Substitutions in a nanobody directed at a cupredoxin domain

The target was a cupredoxin domain-containing protein from an Alphaproteobacteria bacterium, possibly one domain of a longer chain.

Target sequence: MSKKFAVVLVGMMSVLAVHAQADDMQQIPLHIKDHAFVPAEVKVPADKKFKLVITNDDDNAAEFESSELNREKVVAGHGEITVFIGPLSAGTYGFYDDFHRDTTGKLVAQP

The starting binder was a nanobody (VHH) of 113 residues: QVQLQESGGGLVQAGGSLRLSCAASGNSISGEAMGWYRQAPGKEREFVAAISSSGRTAYADSVKGRFTISRDNAKNTVYLQMNSLKPEDTAVYYCASNDFKYWGQGTQVTVSS

This is the structural model for those sequences.
């Protein structure tokens, strides 16, 4: 294992890192199942933009709705959506399902 | 407590339009999210469209841009406007509450080629 071989691997890793750098916005999954958000508390990065990928595992419609986040995104039965959020200050941000108003959750933005 | 009655189904040529109605009785549905589902012979029932109590709408990809769900709370009624109908839209269409507690009896829609 020579230093020359390690340099070649670093070069190839740099090419892969460039491609990985192009996808650096964090994706955070959120499921809707049995009329509940799973998880009901979602840890998210503070002070950074992120993607919330919401998958509706139920047969009926749901929604990711939050006045605090200024977001209203419907999800068809067995549908999937991506919601772009942030940057958020550290804190807690509520959301609910307007198709099942007792179904609630929160984003917990952490430094 | 809630009874749902669909109407407006029938036979229509491909490219045509139909308007389905879902009249509720027994109690108000103004606070309910409501939806349309369909079942073709030999297939599982599938989601078509839904409307929340606040008027938010959701559609299956297969009907988006062609179908429009709406509600008239004063008439205790939900509608499905179906345009640009295709033979693949042939099914029994059911109105239901979004929590599946109440279902209509269904109305047949047949789209001939």
């Amino acid at each position: 294992m020579s230093k020359k071989f390690a340099v070649v691997l670093v070069g190839m890793m740099s090419v892969l890192a460039v491609h990985a750098q192009a996808d650096d916005m964090q994706q955070i999954p959120l499921h809707i199942k049995d009329h509940a958000f799973v998880p009901a508390e979602v840890k998210v990065p503070a002070d950074k933009k992120f993607k919330l990928v919401i998958t509706n595992d139920d047969d009926n419609a749901a929604e990711f709705e939050s006045s605090e986040l200024n977001r209203e995104k419907v999800v068809a039965g067995h549908g999937e959506i991506t919601v772009f959020i942030g940057p958020l200050s550290a804190g807690t941000y509520g959301f609910y399902d307007d198709f099942h108003r007792d179904t609630t959750g929160k984003l917990v933005a952490q430094p | 407590q809630v009874q749902l009655q669909e109407s407006g189904g029938g036979l229509v040529q491909a490219g045509g339009s139909l308007r389905l109605s879902c009249a509720a009785s027994g109690n108000s549905i103004s606070g309910e999210a409501m939806g349309w589902y369909r079942q073709a012979p030999g297939k599982e029932r599938e989601f078509v469209a839904a409307i929340s109590s606040s008027g938010r709408t959701a559609y299956a990809d297969s009907v988006k841009g062609r179908f429009t769900i709406s509600r008239d709370n004063a008439k205790n009624t939900v509608y499905l406007q179906m345009n640009s109908l295709k033979p693949e839209d042939t099914a029994v269409y059911y109105c239901a509450s979004n929590d599946f507690k109440y279902w209509g009896q269904g109305t047949q829609v047949t789209v001939s080629s």

The target's site combined strand residues (A62, E63, E65, E72, V74, V75, Y96) with loop residues (H35, D59 to A61, A76, G77, D98 to R101), offering an acidic cluster, small hydrophobic side chains and an aromatic ring at F99. Both chains are numbered sequentially, without antibody conventions. All structures and changes in binding described here were predicted, and none was measured. Each design was made from, and compared with, the best so far, called the incumbent.

1. Changing D to E at position 99 in CDR3 made predicted binding much weaker. The binder's D99 had only grazed target N60 and H100, yet with the longer acid no reliable pose was found. Such slight contacts did not explain the loss.

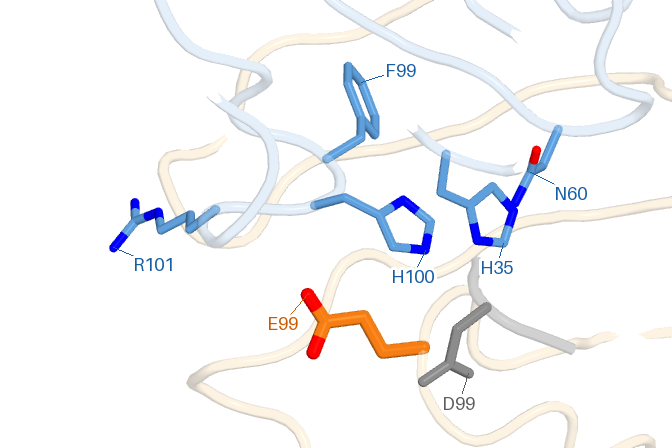
D to E at position 99, laid onto the earlier pose, with the old side chain gray, the new one orange and target H35, N60 and F99 to R101 blue. Dashes in these pictures mark polar contacts in a single prediction; the text follows the consensus of the predictions, so the two can differ.

2. With N to D at position 98 in CDR3, predicted affinity decreased sharply. The binder's N98 had packed against target N60 and F99 and hydrogen-bonded to the backbone of A61. Aspartate kept only a backbone hydrogen bond to N60. Since the two side chains are similar in size, the lost amide donor or the added charge was probably responsible.

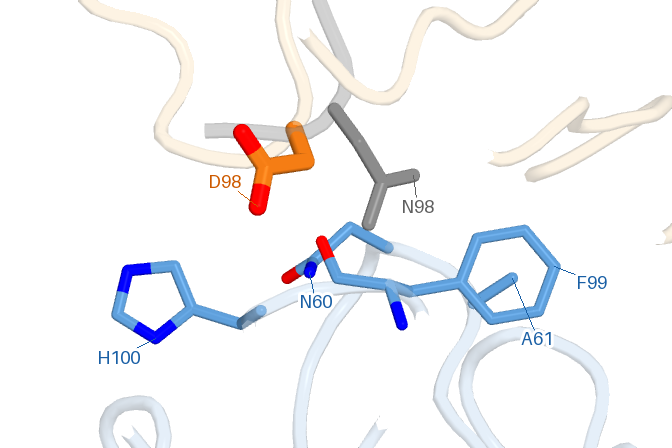
N to D at position 98, beside target N60, A61, F99 and H100.

3. S to M at position 52 in CDR2, with N to I at 98, gave far weaker predicted binding. The complex could not be modelled with confidence. Neither hydrophobic side chain could reproduce the hydrogen bonds from binder S52 to target D98 or from binder N98 to target A61, though their effects were not separated.

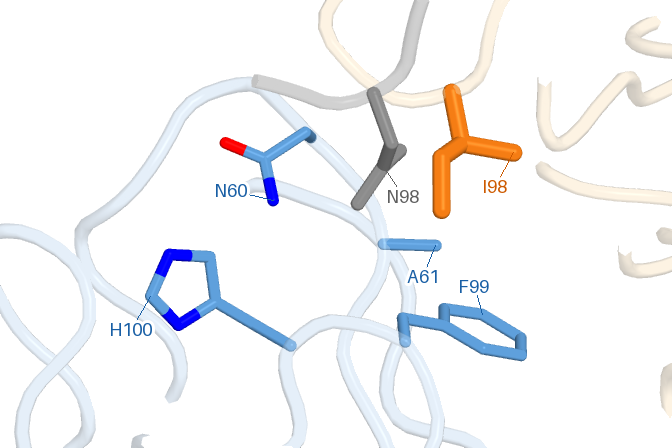
N to I at position 98, near target N60, A61 and F99.

4. Predicted affinity decreased greatly with S to E at position 53 in CDR2 and N to V at 98. No dependable pose emerged. The serine had hydrogen-bonded to target R101; glutamate may have been repelled by nearby target D98, and valine lacked the asparagine's amide.

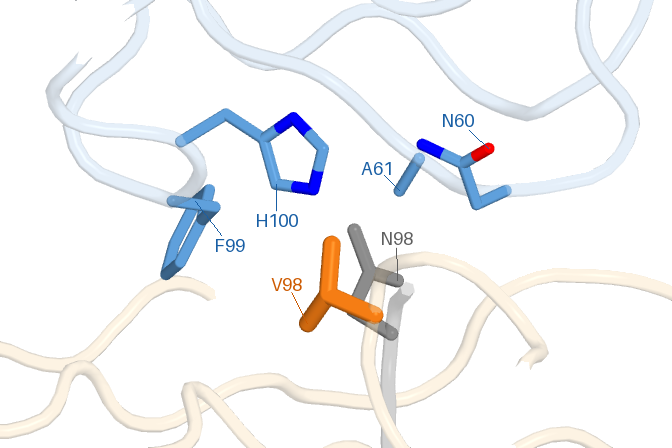
N to V at position 98, near target N60, A61 and F99.

5. Four CDR2 substitutions, S to T at position 53, S to N at 54, R to V at 56 and T to I at 57, left predicted binding essentially unchanged. The new residues at 53 and 54 preserved hydrogen bonds to target R101 and D98, respectively, while 57 stayed marginal. Valine still packed against target F99 but gave up the arginine's salt bridges to E63 and E72, suggesting that these were dispensable or compensated. The incumbent was retained.

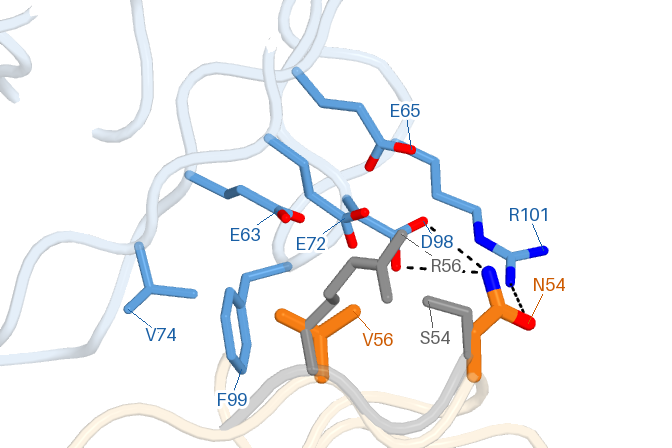
R to V at position 56 and S to N at 54, with target E63, E72, D98 and F99.

6. S to R at position 53, N to Y at 98, D to N at 99 and F to G at 100 made predicted binding much weaker. Arginine formed a salt bridge with target D98 but lay close to the like-charged R101. Tyrosine packed widely and still bonded to the backbone of target A61. Binder positions 99 and 100, however, lost steady contact, and removing the ring that had rested on target D59 and N60 plausibly contributed.

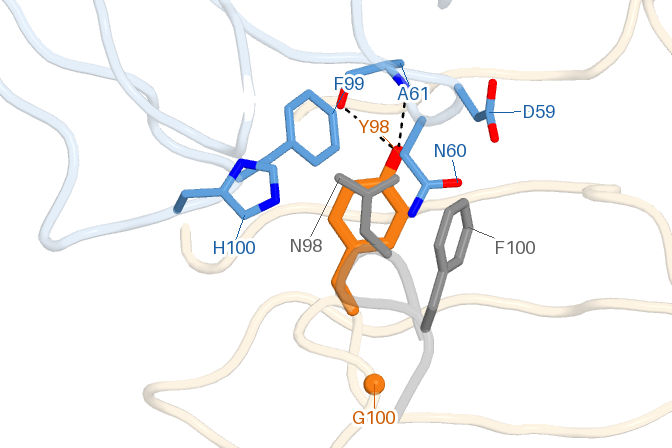
N to Y at position 98 and F to G at 100, with target D59 to A61, F99 and H100.

7. D to T at position 99 caused a large decrease in predicted affinity. As with glutamate, no reliable pose remained. The aspartate hardly met the target, so it may instead have supported the shape of CDR3 in this incumbent.

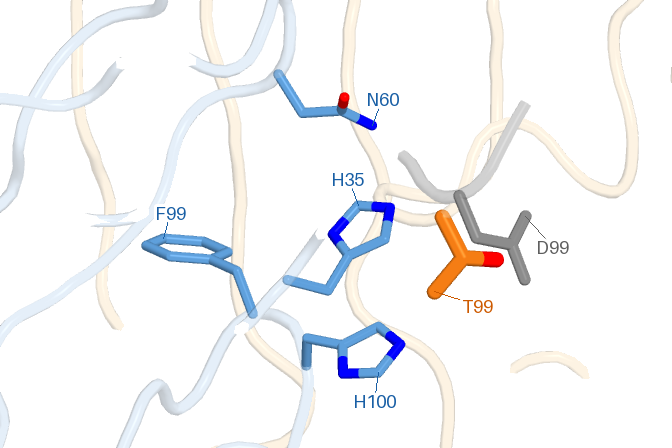
D to T at position 99, near target H35, N60, F99 and H100.

8. Predicted binding was far weaker after E to Y at position 32 in CDR1, S to T at 52, S to G at 54 and N to K at 98. The pose became uncertain. Binder E32 had made no steady contact, but both serines had hydrogen-bonded to target D98. With the CDR3 asparagine also replaced, no single cause could be assigned.

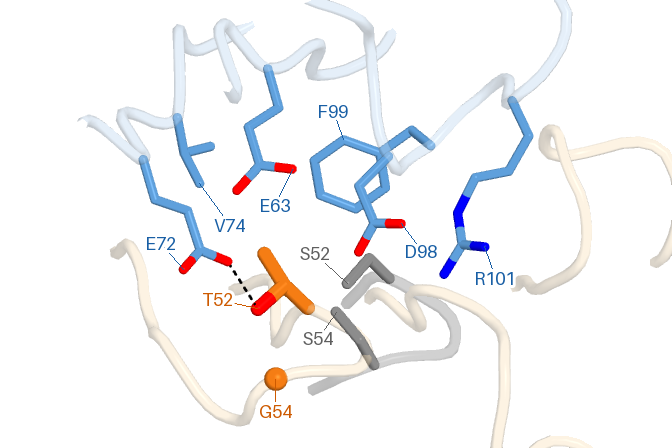
S to T at position 52 and S to G at 54, near target E72, D98 and F99.

9. A to V at position 50 in CDR2 left predicted affinity about level. The larger side chain packed against target A61 instead of F99, and the pose shifted. Binder S54 gained a hydrogen bond to target E72, while binder S52 lost its bond to target D98 and framework F47 lost some packing. These changes apparently offset each other, and alanine was kept.

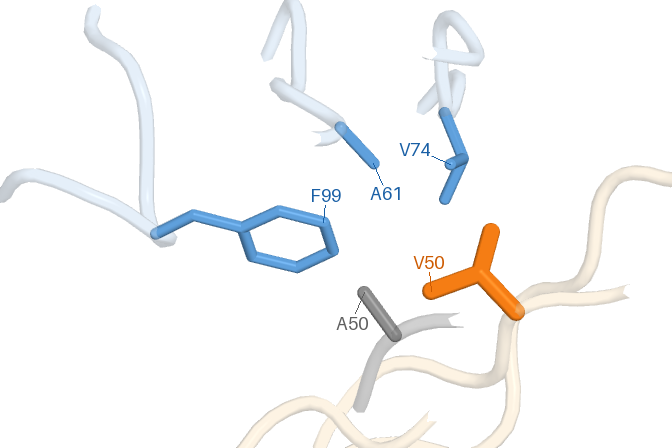
A to V at position 50, with target A61, V74 and F99.

10. A to M at position 33 in CDR1, S to N at 52, N to W at 98 and D to S at 99 produced much weaker predicted binding. No convincing complex was obtained. Binder A33, S52 and N98 had all packed against target F99, so enlarging them together may have crowded that ring.

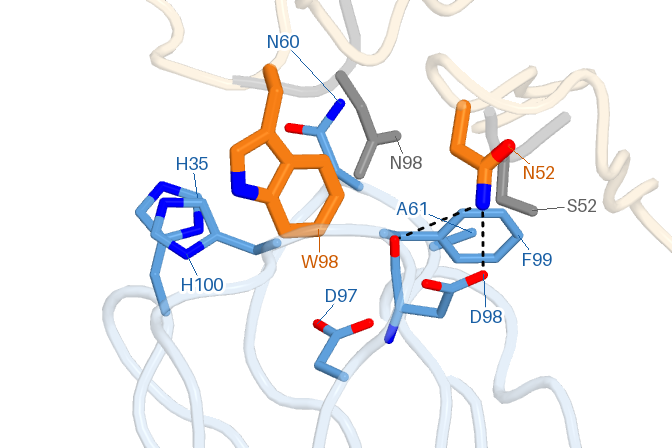
N to W at position 98 and S to N at 52, near target N60, A61, D98 and F99.

11. With S to R at position 54 and R to F at 56, predicted affinity increased. Position 54 exchanged a hydrogen bond to target D98 for salt bridges to E65 and E72, while phenylalanine packed against E72 in place of the old arginine's salt bridges. The positive charge may have been better placed at 54, though neither substitution was tested alone. This design became the incumbent.

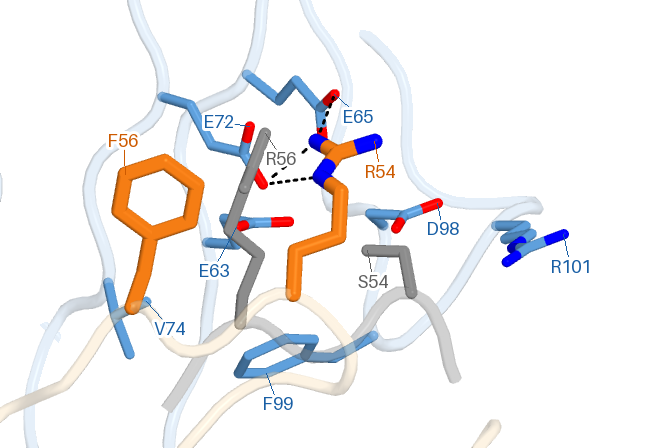
R to F at position 56 and S to R at 54, with target E63, E65, E72 and D98.

12. A to W at position 33, T to V at 57, A to I at 58 in CDR2 and N to I at 98 greatly decreased predicted affinity. The binder could not be placed reliably. Its alanines had fitted against target F99 (position 33) and V74 and A76 (position 58), perhaps leaving little room for bulk, and the amide at 98 was again missing.

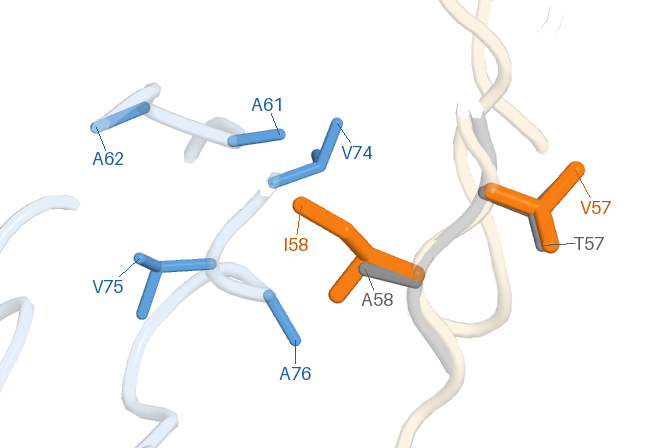
A to I at position 58 and T to V at 57, laid onto the earlier pose beside target V74 to A76.

13. F to E at position 56 made predicted binding weaker. Glutamate still packed against target E72, and also V74, but brought its negative charge close to E63 and E72. Repulsion was the likely cause, consistent with the earlier tolerance of arginine, valine and phenylalanine here.

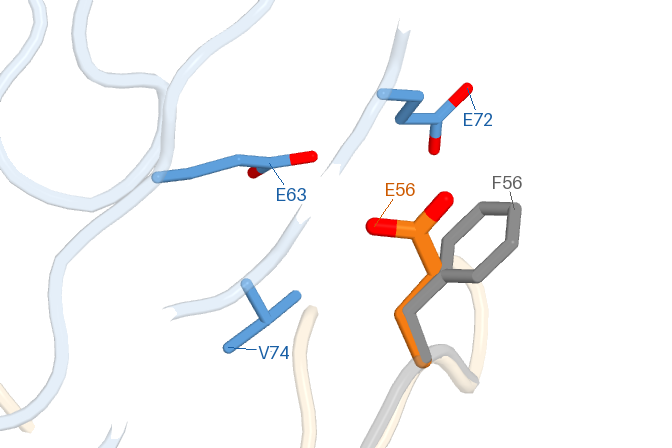
F to E at position 56, with the old binder laid onto the new pose beside target E63, E72 and V74.

14. A to G at position 33, S to K at 53, D to E at 99 and F to Y at 100 made predicted binding stronger. Glycine largely withdrew from target F99. Lysine replaced a serine that had lost steady contact and formed salt bridges with target E65 and D98, despite the nearby R101. Binder E99 hydrogen-bonded to the backbones of target F99 and R101 and packed against H100. Binder Y100 packed against target N60 and F99 and took over the bond to the A61 backbone from binder N98. All four substitutions were carried forward, and none could be credited alone. Glutamate at 99 had been damaging in design 1, so its effect appeared to depend on its surroundings.

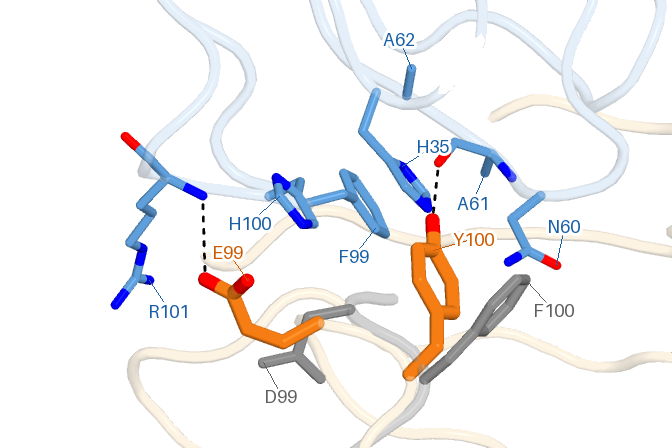
F to Y at position 100 and D to E at 99, with the old binder laid onto the new pose beside target N60, A61 and F99 to R101.

15. S to I at position 52 and F to I at 56 led to a steep decrease in predicted affinity. No trustworthy pose was found. Binder S52 had by now been hydrogen-bonding to target E72, against which binder F56 packed. Isoleucines offered neither a donor nor a flat ring to that glutamate.

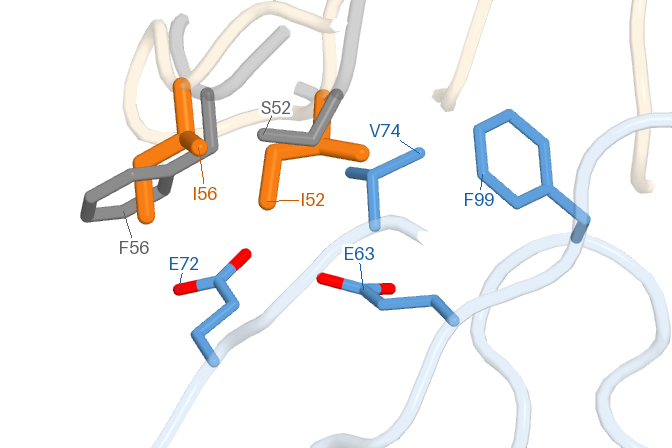
S to I at position 52 and F to I at 56, near target E63, E72 and V74.

16. K to I at position 53, A to E at 58, Y to M at 59 in CDR2 and N to M at 98 gave far weaker predicted binding. The pose was unresolved. Binder Y59 had been peripheral, but the other substitutions removed the lysine's salt bridges, introduced charge where alanine had met target V74 to A76, and replaced an asparagine bonded to the backbone of target D98. Any of these could have contributed.

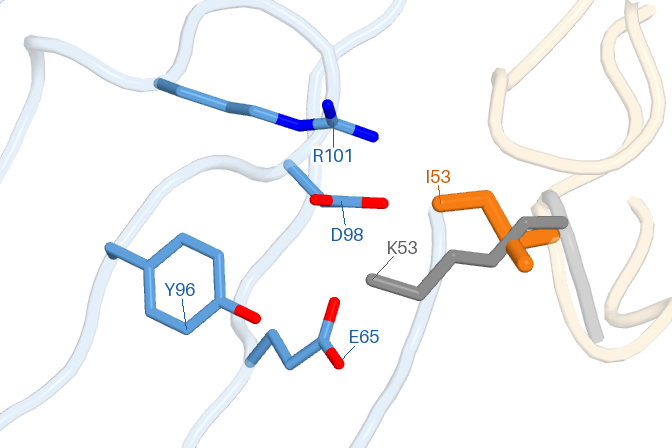
K to I at position 53, laid onto the earlier pose beside target E65, Y96, D98 and R101.

17. Predicted affinity was little changed by E to Q at position 32 and I to V at 51 in CDR2. Before and after, these positions only brushed target R101 and F99, respectively, which probably explained the tolerance. Neither substitution was kept.

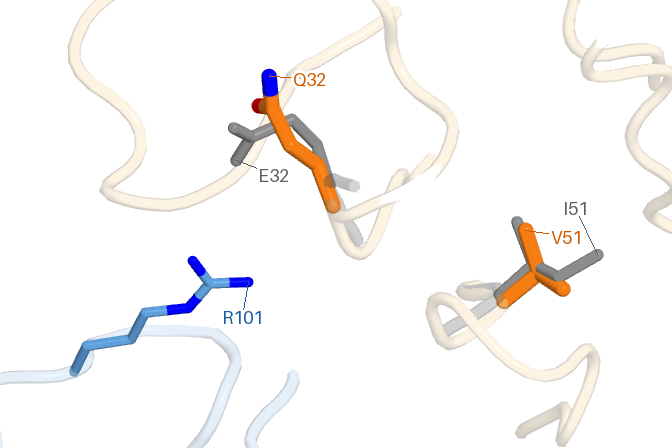
E to Q at position 32 and I to V at 51, with target R101.

18. G to Y at position 31 in CDR1, I to F at 51, A to Y at 58 and Y to L at 100 made predicted binding much weaker. No credible pose remained. Binder G31 had made a backbone hydrogen bond to target R101, and new rings there or at 51 and 58 may have been too large. Leucine also lacked the tyrosine's hydroxyl for bonding to target A61.

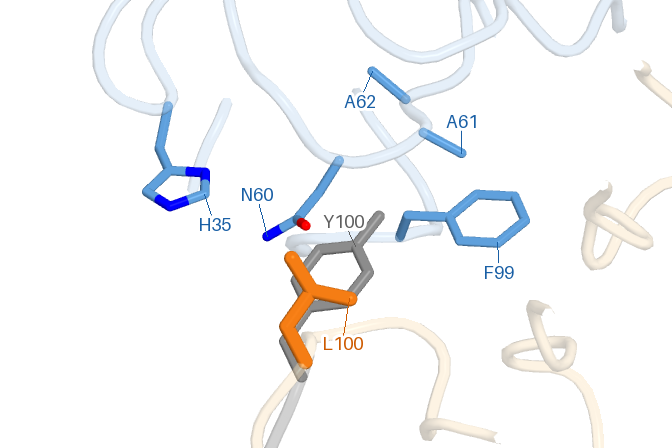
Y to L at position 100, laid onto the earlier pose beside target H35, N60, A61 and F99.

19. S to N at position 52 increased predicted affinity. Serine had hydrogen-bonded to target E72, whereas asparagine reached both E63 and E72 and packed against E63, V74 and F99, although binder K53 lost its packing against target D98. The longer polar side chain seemed to fit the acidic cluster better, a benefit not apparent among the other substitutions of design 10. It was retained.

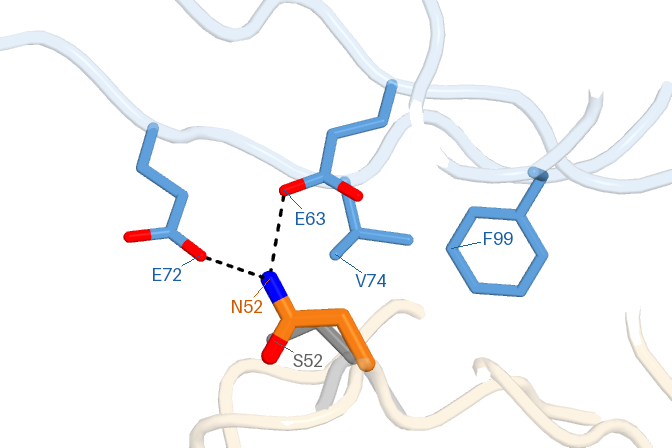
S to N at position 52, with target E63, E72, V74 and F99.

Design 19 was the best overall, with far stronger predicted binding than the start and a confidently modelled interface. It carried the substitutions of designs 11, 14 and 19.

Final sequence: QVQLQESGGGLVQAGGSLRLSCAASGNSISGEGMGWYRQAPGKEREFVAAINKRGFTAYADSVKGRFTISRDNAKNTVYLQMNSLKPEDTAVYYCASNEYKYWGQGTQVTVSS

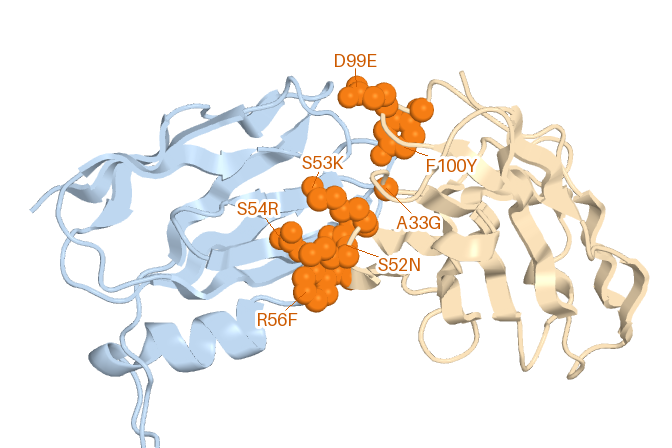
The final complex, with the target pale blue, the binder pale orange and side chains differing from the start as orange spheres.

The predictions favored a CDR2 that complemented the target's acids: an amide at binder position 52 for E63 and E72, positive residues at 53 for E65 and D98 and at 54 for E72, and an aromatic ring at 56 against E72. Small residues suited binder positions 31, 33 and 58, while binder F47 and A50 packed against target A61, A76, G77 and F99. In CDR3 they favored N98, E99 and Y100, bonded to the target's backbone at A61, D98, F99 and R101, with E99 succeeding only alongside other substitutions. They disfavored negative charge at binder position 56 and every design that replaced binder N98. Bulk at binder position 33 or 58, hydrophobic residues at 52 and loss of the ring at 100 also accompanied weaker predicted binding, though only in combined substitutions.